# A nanobody against a Bacillaceae protein-serine/threonine phosphatase

The starting design is a 119-residue nanobody that sits across a helix and a neighbouring strand of its target, a protein-serine/threonine phosphatase from Bacillaceae. All structures and binding effects here are computed estimates, and none has been tested experimentally.

Target sequence: MIERTAFLTDVGQVRTHNEDNGGIFTTDAGVLAVVADGMGGHAAGDVASRLMIETLDEAWQQIEAPLPAAEVEAWLTAQFSAANQTILDYAKAHPDCEGMGTTAIAAVCTNDYITIAHVGDSRAYVYRTEGLMQQTNDHSLVAELVRSGQISAEEADHHPRRHVILRALGTDTDVDVDCFTLTTDGVLLLLLCSDGLSNKVTQLELQEALERARTSHLSDIAAALIARANERGGEDNISLALVRYEERENTGDSS

Starting nanobody: QVQLVESGGGLVQPGGSLRLSCAASGFTISKYALYWVRQAPGKGPEWLSHMFRSVDSVKYTDSVKGRFTISRDNAKNTLYLQMNSLKPDDTAVYYCVAHRLLPGPVEYWGQGTQVTVSS

Modelled complex:
């Protein structure tokens, strides 16, 4: 059972504009959580990430009841494609938005499953009692170089082109969307975030924060994570969404 | 007969506060993304804040973050902007905007209300 949610976003310490967008959208069908990291000059990235959120929110409001996971996978993929076209069409009609794009990560969360779709290097993590696991593979140059064996994961962290992404919404007429479904068995928390968080806070530190998030106010945990990223430079916009699942009672000898 | 009507503007001293209201008629604001936009004399429009349907999805531009608060009352079909710690640079005409994409793109603008911050 989904017990609590939170979304926070911050401009950071260096950028003059926050081009991240996101939110948590609850209906009778479940919870939609979204984080999008916009890019483009003249705050055009804010427009791109905003259009991504509007596309998903408006479509989500039309889902009247819980769906099977396979239908949600098809739905998310279709909405990412629709958002991609909307961003492209907007850029054609607004020359000051030329070249704008966004990453996106979205999760449809129900009592039975979490369906995740993403394009770019925003991430999803799932915290279970066994530990925190990143569920997504970044669509970035350095992630591809690590996968192909050309550099180590440690070398990727300091690579001079570590900021290069290979997929974004709003850049090509076709977009390759990663979409998959997880069971909710043993899930304590889901974290979605933009790279402004994940570049500054280690997976071990995220795990420690999510352990505290089991019993603390989610907004306080989210604020502490943003504060940590800002203490470490805050070079990028910082956004995260948290979804906390209800923990089961210990039923040892009685069930 | 779609309409957005801003009110609550006026003259205020630096450090003061104002609360702007934007009453909607002819549509329900609960189905729209909502914005406050201002335009100072001789400047282009500045998009100050937006609000999707979730309260957690509110965002502000840096120039107003911490001083301004966007809110909505769906029962009254009204959007608000609480403006605190006002500065001379906040002098502008303030507009509310409602936007949606489905079933087709729609963007409604109010006529604007003047805010003047001067000693």
């Amino acid at each position: 059972m989904i017990e609590r949610t939170a979304f926070l976003t911050d401009v950071g310490q260096v950028r003059t504009h926050n081009e991240d967008n996101g939110g948590i959208f609850t209906t009778d069908a479940g919870v939609l959580a979204v984080v999008a990291d916009g890019m483009g000059g003249h705050a055009a990235g804010d427009v791109a990430s905003r259009l991504m959120i509007e596309t998903l929110d408006e479509a989500w409001q039309q889902i009247e009841a819980p769906l099977p996971a396979a239908e949600v996978e098809a739905w998310l993929t279709a909405q990412f494609s629709a958002a991609n076209q909307t961003i492209l069409d907007y850029a054609k009609a607004h020359p000051d938005c030329e070249g704008m794009g966004t990453t996106a990560i979205a999760a449809v969360c129900t009592n039975d499953y979490i369906t995740i779709a993403h394009v770019g290097d925003s991430r999803a993590y799932v915290y279970r009692t066994e530990g925190l696991m990143q569920q997504t593979n970044d669509h970035s140059l350095v992630a591809e170089l690590v996968r192909s064996g050309q550099i180590s994961a440690e070398e990727a962290d300091h690579h001079p082109r570590r900021h290069v992404i290979l997929r974004a919404l709003g850049t090509d007429t076709d977009v390759d969307v990663d979409c998959f479904t997880l069971t909710t068995d043993g899930v304590l928390l889901l974290l979605l975030c933009s790279d402004g968080l994940s570049n500054k806070v280690t997976q071990l530190e995220l795990q420690e924060a999510l352990e505290r998030a089991r019993t603390s106010h989610l907004s306080d945990i989210a604020a502490a994570l943003i504060a940590r990223a800002n203490e470490r430079g805050g070079e990028d916009n910082i956004s995260l969404a948290l979804v906390r699942y209800e923990e089961r009672e210990n039923t040892g000898d009685s069930s | 007969q779609v309409q957005l009507v801003e009110s609550g503007g006026g003259l205020v001293q630096p450090g003061g506060s104002l609360r702007l209201s934007c009453a909607a008629s002819g549509f329900t604001i609960s189905k729209y993304a909502l914005y406050w936009v201002r335009q100072a004399p001789g400047k282009g429009p500045e998009w100050l804040s937006h609000m999707f349907r979730s309260v957690d999805s509110v965002k502000y531009t840096d120039s107003v973050k911490g001083r301004f608060t966007i809110s909505r009352d769906n029962a009254k079909n009204t959007l608000y902007l609480q403006m605190n710690s006002l500065k001379p640079d906040d002098t502008a005409v303030y507009y509310c905007v409602a936007h949606r994409l489905l079933p087709g793109p729609v963007e409604y603008w109010g006529q604007g209300t003047q805010v003047t911050v001067s000693s």

Residues are numbered sequentially along each chain, without antibody conventions. All three of the nanobody's binding loops meet the target's Glu54, midway along the helix: Ala33 and Tyr35 from CDR1, Phe52 from CDR2, and His99 and Leu101 from CDR3. CDR2 also reaches the target's Asp57, Gln61 and Phe25. To one side, the binder's Lys59 and Lys65 form salt bridges with the target's Asp46 and Asp10, respectively.

Each variant is compared with the parent sequence, meaning the best design up to that point.

## CDR2 and the face of the helix

Once the binder's arginine 53 is mutated to alanine and histidine 99 to arginine, the predicted interaction with the target is severely undermined. In the parent, Arg53 rests against the target's Asp57 and Gln61, and His99 hydrogen-bonds to its Glu54. The variant has no reliable placement, so its contacts cannot be read, and this pair alone does not show which mutation is responsible.

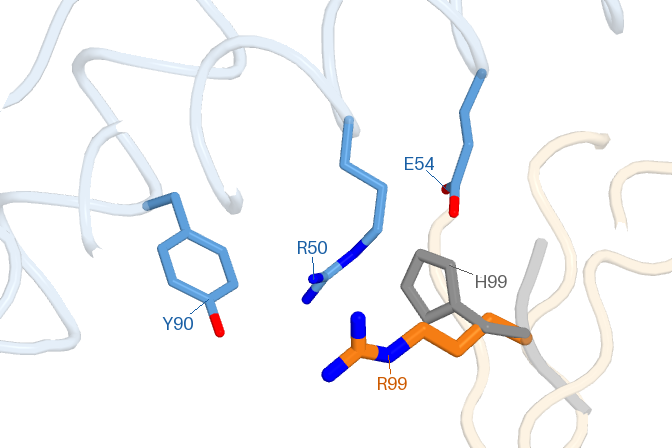
Histidine 99 to arginine, overlaid on the parent's pose, with the old side chain gray, the new one orange and the target's Arg50, Glu54 and Tyr90 blue. Throughout, dashed lines are the polar contacts of just the one model drawn; the discussion ignores those that don't recur across predictions.

Mutating valine 55 to glycine in CDR2 likely favors complex formation. Neither residue keeps a steady contact with the target, although the framework's Lys65 gains a hydrogen bond to the backbone of the target's Thr9. The benefit may be indirect: glycine permits backbone angles that the branched valine resists, which could let the loop settle more comfortably. This variant becomes the parent.

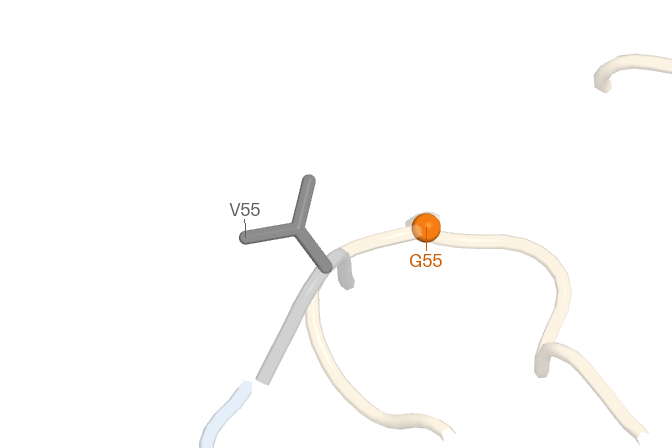
Valine 55 to glycine, with the old binder overlaid on the new pose and no target residue close enough to draw.

Following mutation of serine 54 to tyrosine, the modelled complex is far less stable. The binder's Ser54 makes a backbone hydrogen bond to the target's Asp57, while the tyrosine variant finds no dependable pose. Tyrosine has the same backbone groups to offer, so the likely difficulty is fitting its large ring so near the helix. Serine stays.

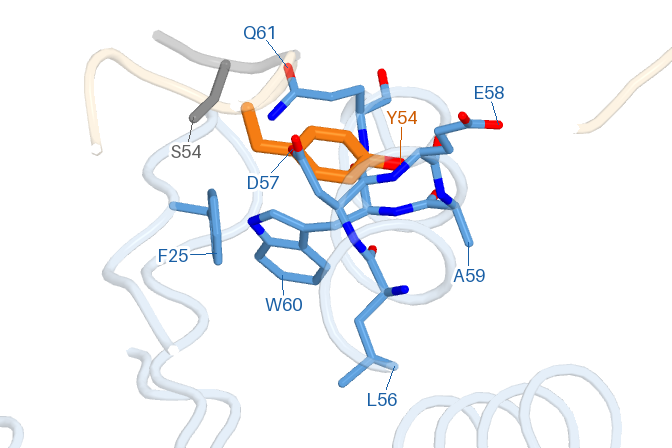
Serine 54 to tyrosine, overlaid on the parent's pose near the target's Phe25, Asp57 and Gln61.

Relative to the parent sequence, mutating serine 57 to tyrosine and histidine 99 to arginine makes the predicted interaction much weaker. The binder's Ser57 hydrogen-bonds to the backbone of the target's Ile24 and lies against its Phe25, while His99 bonds to its Glu54. The variant cannot be placed with confidence. A ring might crowd the strand, but Arg99, present in an earlier setback too, is just as plausible a cause.

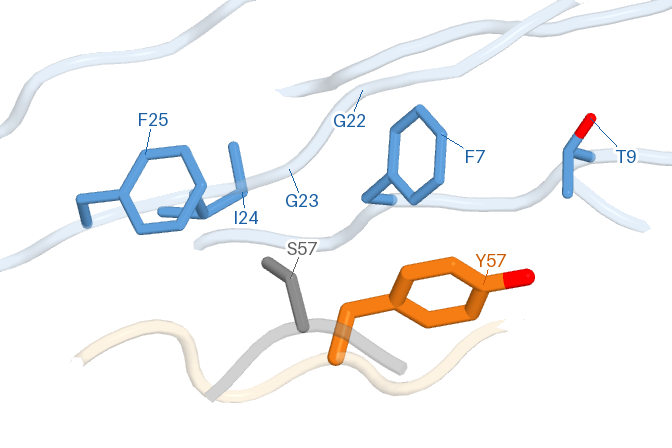
Serine 57 to tyrosine beside the target's Gly22, Gly23, Ile24 and Phe25.

The variant with tyrosine 35 to tryptophan and serine 54 to tyrosine, set against the parent, is predicted to be a far weaker binder. The parent's Tyr35 hydrogen-bonds to the target's Arg50 and Glu54, and Ser54 holds its Asp57 through the backbone. No clear pose emerges. Since Tyr54 is highly damaging alone, the result says little about tryptophan.

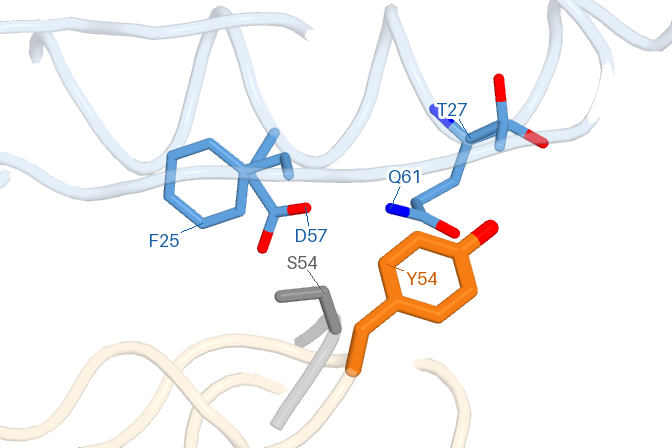
Serine 54 to tyrosine, overlaid on the parent's pose near the target's Phe25, Thr27, Asp57 and Gln61.

## The groove between strand and helix

The likely effect of mutating aspartate 56 to glycine is that binding gets stronger. The binder's Asp56 only grazes the target's Ile24 and Thr26, whereas Gly56 forms a backbone-to-backbone hydrogen bond with Ile24. The neighbouring Ser57 gains contact with the target's Phe7 and a bond to its Gly22 backbone, although the Lys65 bond to Thr9 is lost. Removing the charged side chain probably lets the loop approach the strand closely enough to pair with it. Gly56 joins Gly55 in the parent.

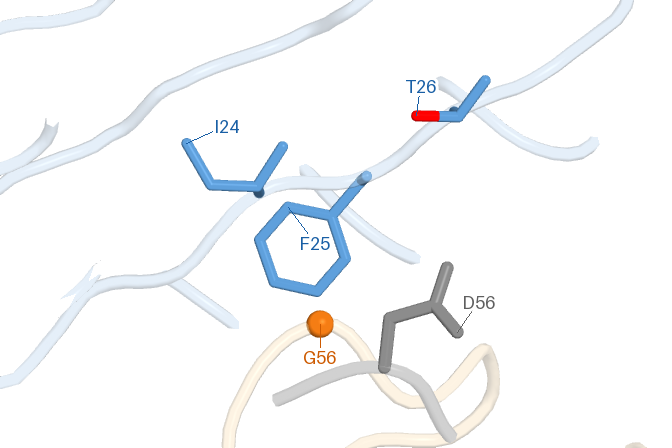
Aspartate 56 to glycine beside the target's Ile24, Phe25 and Thr26.

Once alanine 33 is mutated to serine and phenylalanine 52 to leucine, the computed interaction is badly undermined. The parent's Ala33 touches the target's Glu54, and Phe52 spans strand and helix, contacting Phe25, Arg50, Ile53 and Glu54. Two modest changes thus meet at the same glutamate. With no trustworthy pose for the variant, their effects cannot be separated, and neither is kept.

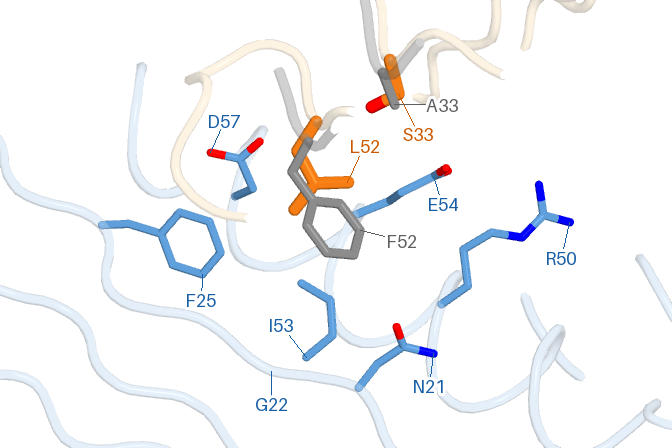
Phenylalanine 52 to leucine and alanine 33 to serine, with the target's Phe25, Arg50, Ile53 and Glu54.

Mutating arginine 53 to lysine likely disfavors complex formation, and by a wide margin. Lys53 retains the backbone hydrogen bond to the target's Asp57 and adds contact with its Glu58. Elsewhere, the binder's His50 loses its bond to Asn21, Phe52 leaves Arg50, and Gly56 no longer pairs with Ile24. These losses suggest that CDR2 shifts, though they do not reveal why so conservative a swap would move it. Arginine remains in the parent.

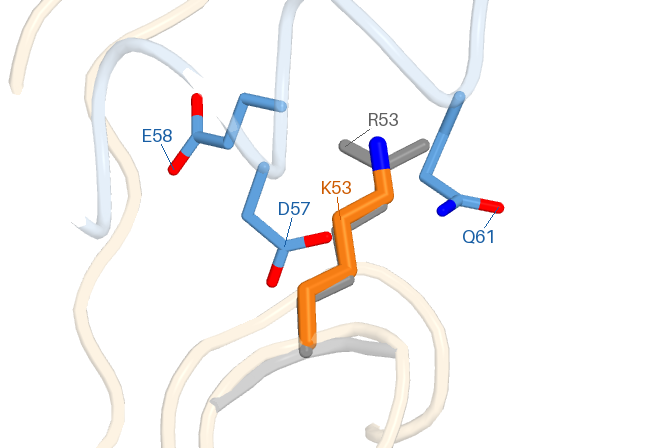
Arginine 53 to lysine beside the target's Asp57, Glu58 and Gln61.

Following mutation of alanine 33 to serine and glycine 56 to serine, the complex is predicted to be much less stable. Locally, things look reasonable: Ser33 adds a hydrogen bond to the target's Glu54, and Ser56 bonds to the Ile24 backbone in place of glycine's backbone pairing. However, the binder's Arg53 and Ser54 lose their hydrogen bonds to the target's Asp57. Either serine could be displacing CDR2 from the helix, so a new bond need not mean a better interface.

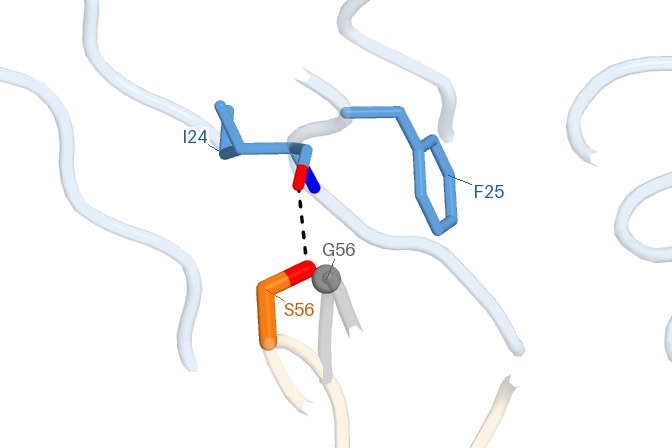
Glycine 56 to serine beside the target's Ile24 and Phe25.

Relative to the parent sequence, mutating serine 54 to histidine and arginine 100 to histidine makes the modelled interaction far weaker, and leaves the pose uncertain. By now the binder's Ser54 bonds to the target's Asp57 through both backbone and side chain, and also bonds to and touches Gln61. Arg100 merely brushes the target's Glu58. Losing the serine is the likelier cause and echoes the tyrosine result, but this variant does not isolate it.

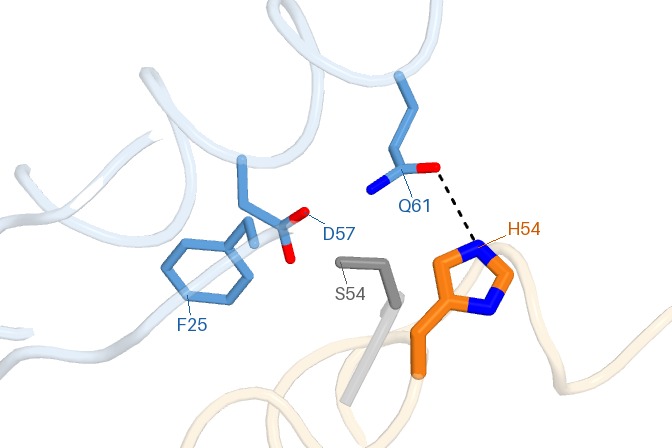
Serine 54 to histidine near the target's Phe25, Asp57 and Gln61.

## CDR1 and CDR3 around the target's Glu54

The tyrosine 35 to leucine variant, set against the parent, is expected to be a weaker binder. Leu35 still lies against the target's Arg50, but it has no hydroxyl to make tyrosine's hydrogen bonds with Arg50 and Glu54. A hydroxyl can both accept and donate such bonds, which suits a spot between opposite charges. Nonpolar contact apparently replaces only part of this role, and tyrosine stays.

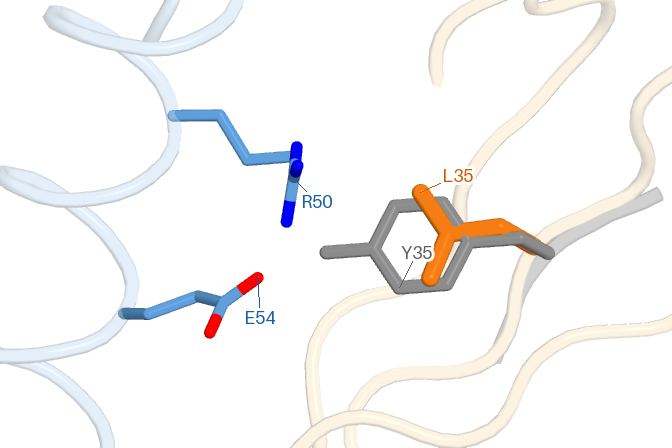
Tyrosine 35 to leucine beside the target's Arg50 and Glu54.

The likely effect of mutating leucine 101 to tyrosine is that binding gets much weaker. In CDR3, Leu101 nestles against the target's Glu54, Thr55 and Thr86, while its backbone bonds to Glu58. The tyrosine variant has no well-defined pose. A long, rigid ring with a polar tip may not fit the space that leucine fills, so leucine is retained.

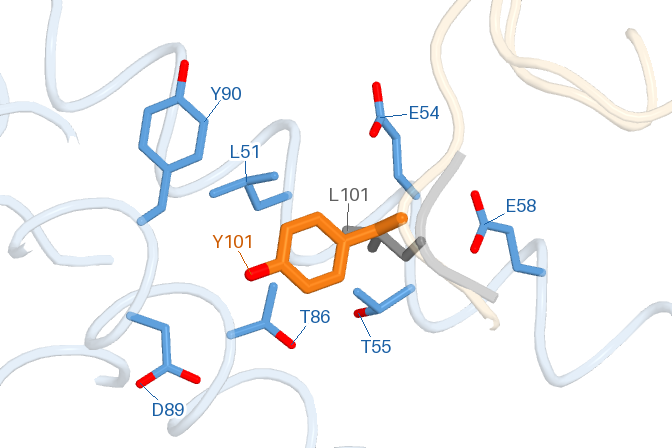
Leucine 101 to tyrosine among the target's Glu54, Thr55, Glu58 and Thr86.

## The loops along the acidic side of the helix

Once arginine 53 alone is mutated to alanine, the predicted interaction is preserved at about the parent's level. Both residues make the same backbone hydrogen bond to the target's Asp57, so the positive charge appears dispensable. This also casts suspicion on Arg99 in the first variant, although the parent has since changed. With no clear gain, the parent keeps arginine.

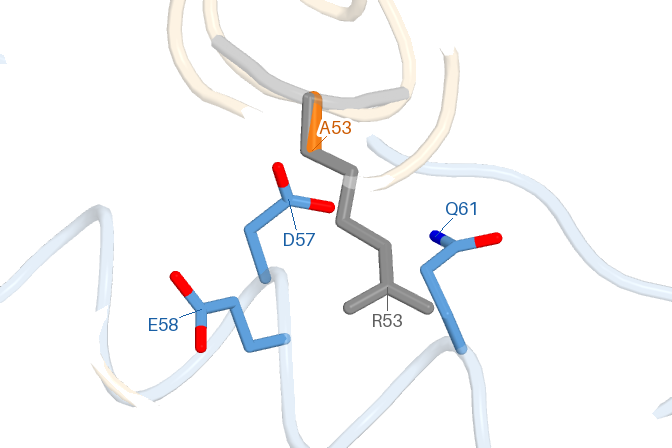
Arginine 53 to alanine beside the target's Asp57, Glu58 and Gln61.

Mutating phenylalanine 52 to leucine together with arginine 53 to alanine likely favors complex formation. Leu52 keeps contact with the target's Phe25, Ile53 and Glu54 and trades Arg50 for Asp57, while Ala53 maintains the backbone bond. The binder's Ser57 moves from Phe7 to Phe25, and Lys65 regains its bond to Thr9. The bonds from His50 to Asn21 and from Ser54 to Gln61 are lost.

Because Ala53 alone is neutral, leucine seems to supply the gain, perhaps by fitting the groove more snugly, though it may need alanine beside it. Its earlier poor showing could therefore reflect Ser33 or the neighbouring Arg53. Both mutations enter the parent.

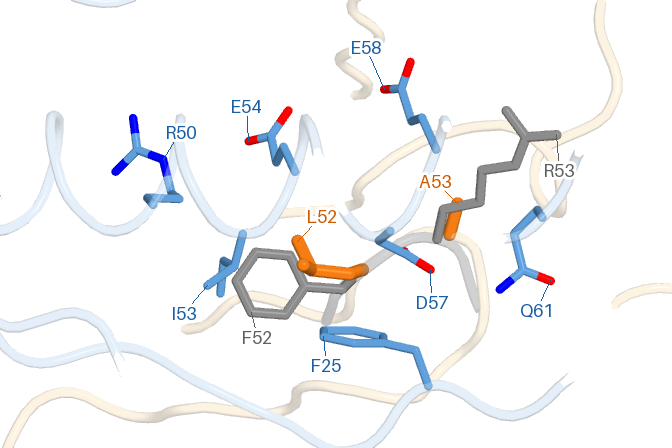
Phenylalanine 52 to leucine and arginine 53 to alanine, with the target's Phe25, Ile53, Glu54 and Asp57.

Following mutation of alanine 53 to asparagine and serine 54 to lysine, the computed complex is far less stable. Both parent residues bond to the target's Asp57 through their backbones, and Ser54 adds its hydroxyl. The variant yields no credible pose. Lysine might seem a natural partner for aspartate, but could be too long for so close an approach. Asparagine may also contribute.

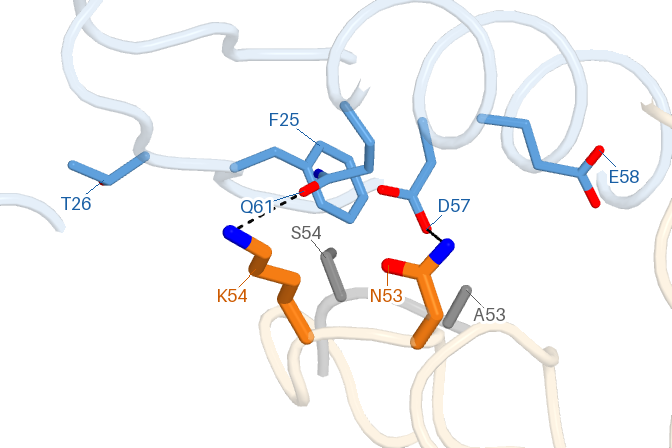
Serine 54 to lysine and alanine 53 to asparagine near the target's Phe25, Asp57, Glu58 and Gln61.

Relative to the parent sequence, mutating alanine 33 to aspartate and glycine 56 to arginine makes the predicted interaction much weaker. No settled pose is found, and either change could be the reason. Aspartate puts a negative charge where Ala33 touches the target's Glu54, and arginine adds bulk where Gly56 pairs with the target's Ile24 backbone. Neither is carried forward.

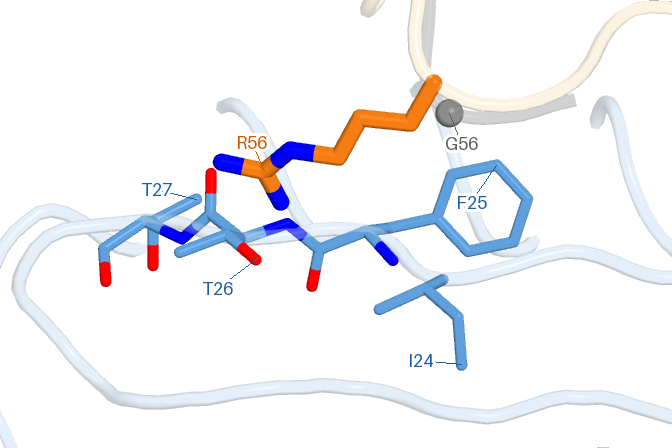
Glycine 56 to arginine, overlaid on the parent's pose near the target's Ile24, Phe25, Thr26 and Thr27.

The variant with histidine 99 to arginine and proline 103 to aspartate, set against the parent, is predicted to bind far more weakly and cannot be positioned reliably. His99 bonds to the target's Glu54, while Pro103 has no lasting contact but may help shape CDR3. Every variant containing Arg99 fares badly, suggesting that arginine fits poorly despite its complementary charge, although it is never tested alone.

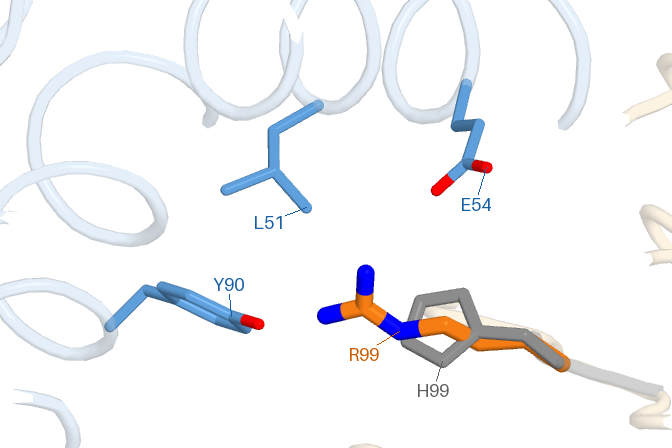
Histidine 99 to arginine near the target's Leu51, Glu54 and Tyr90.

## What the target asks of a binder

The best design overall carries phenylalanine 52 to leucine, arginine 53 to alanine, valine 55 to glycine and aspartate 56 to glycine, all in CDR2. It is predicted to bind far better than the starting design, with a confidently modelled interface.

Final nanobody: QVQLVESGGGLVQPGGSLRLSCAASGFTISKYALYWVRQAPGKGPEWLSHMLASGGSVKYTDSVKGRFTISRDNAKNTLYLQMNSLKPDDTAVYYCVAHRLLPGPVEYWGQGTQVTVSS

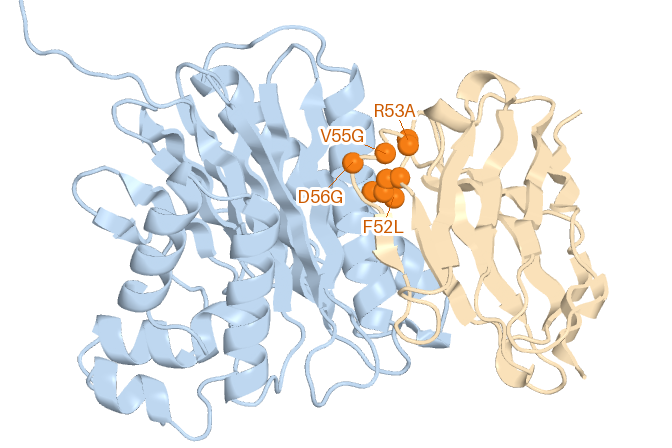
The whole final complex, with the target pale blue, the binder pale orange and the side chains that differ from the start as orange spheres.

Around the target's Glu54, the predictions favor keeping the binder's small Ala33, the hydrogen-bonding Tyr35 and His99, and the compact, nonpolar Leu101. The backbones of Leu101 and Leu102 hold the target's Glu58. Further along, Lys59 bonds to the target's Asn18, Asp20 and Asn21 and pairs with Asp46, though it is never varied.

In CDR2, they favor small residues that bring the backbone close: leucine at 52 with alanine at 53, serine at 54 against the target's Asp57, and glycines at 55 and 56, the latter pairing with the target's Ile24. Ser57 also lies along that strand.

The predictions most clearly disfavor tyrosine at binder positions 54 and 101, lysine at 53, and leucine in place of Tyr35. Paired mutations also counsel against Arg99 and against enlarging positions 33, 56 or 57. Although the helix is acidic, no variant that adds a positive charge improves predicted binding, and close fit with backbone hydrogen bonds appears to matter more.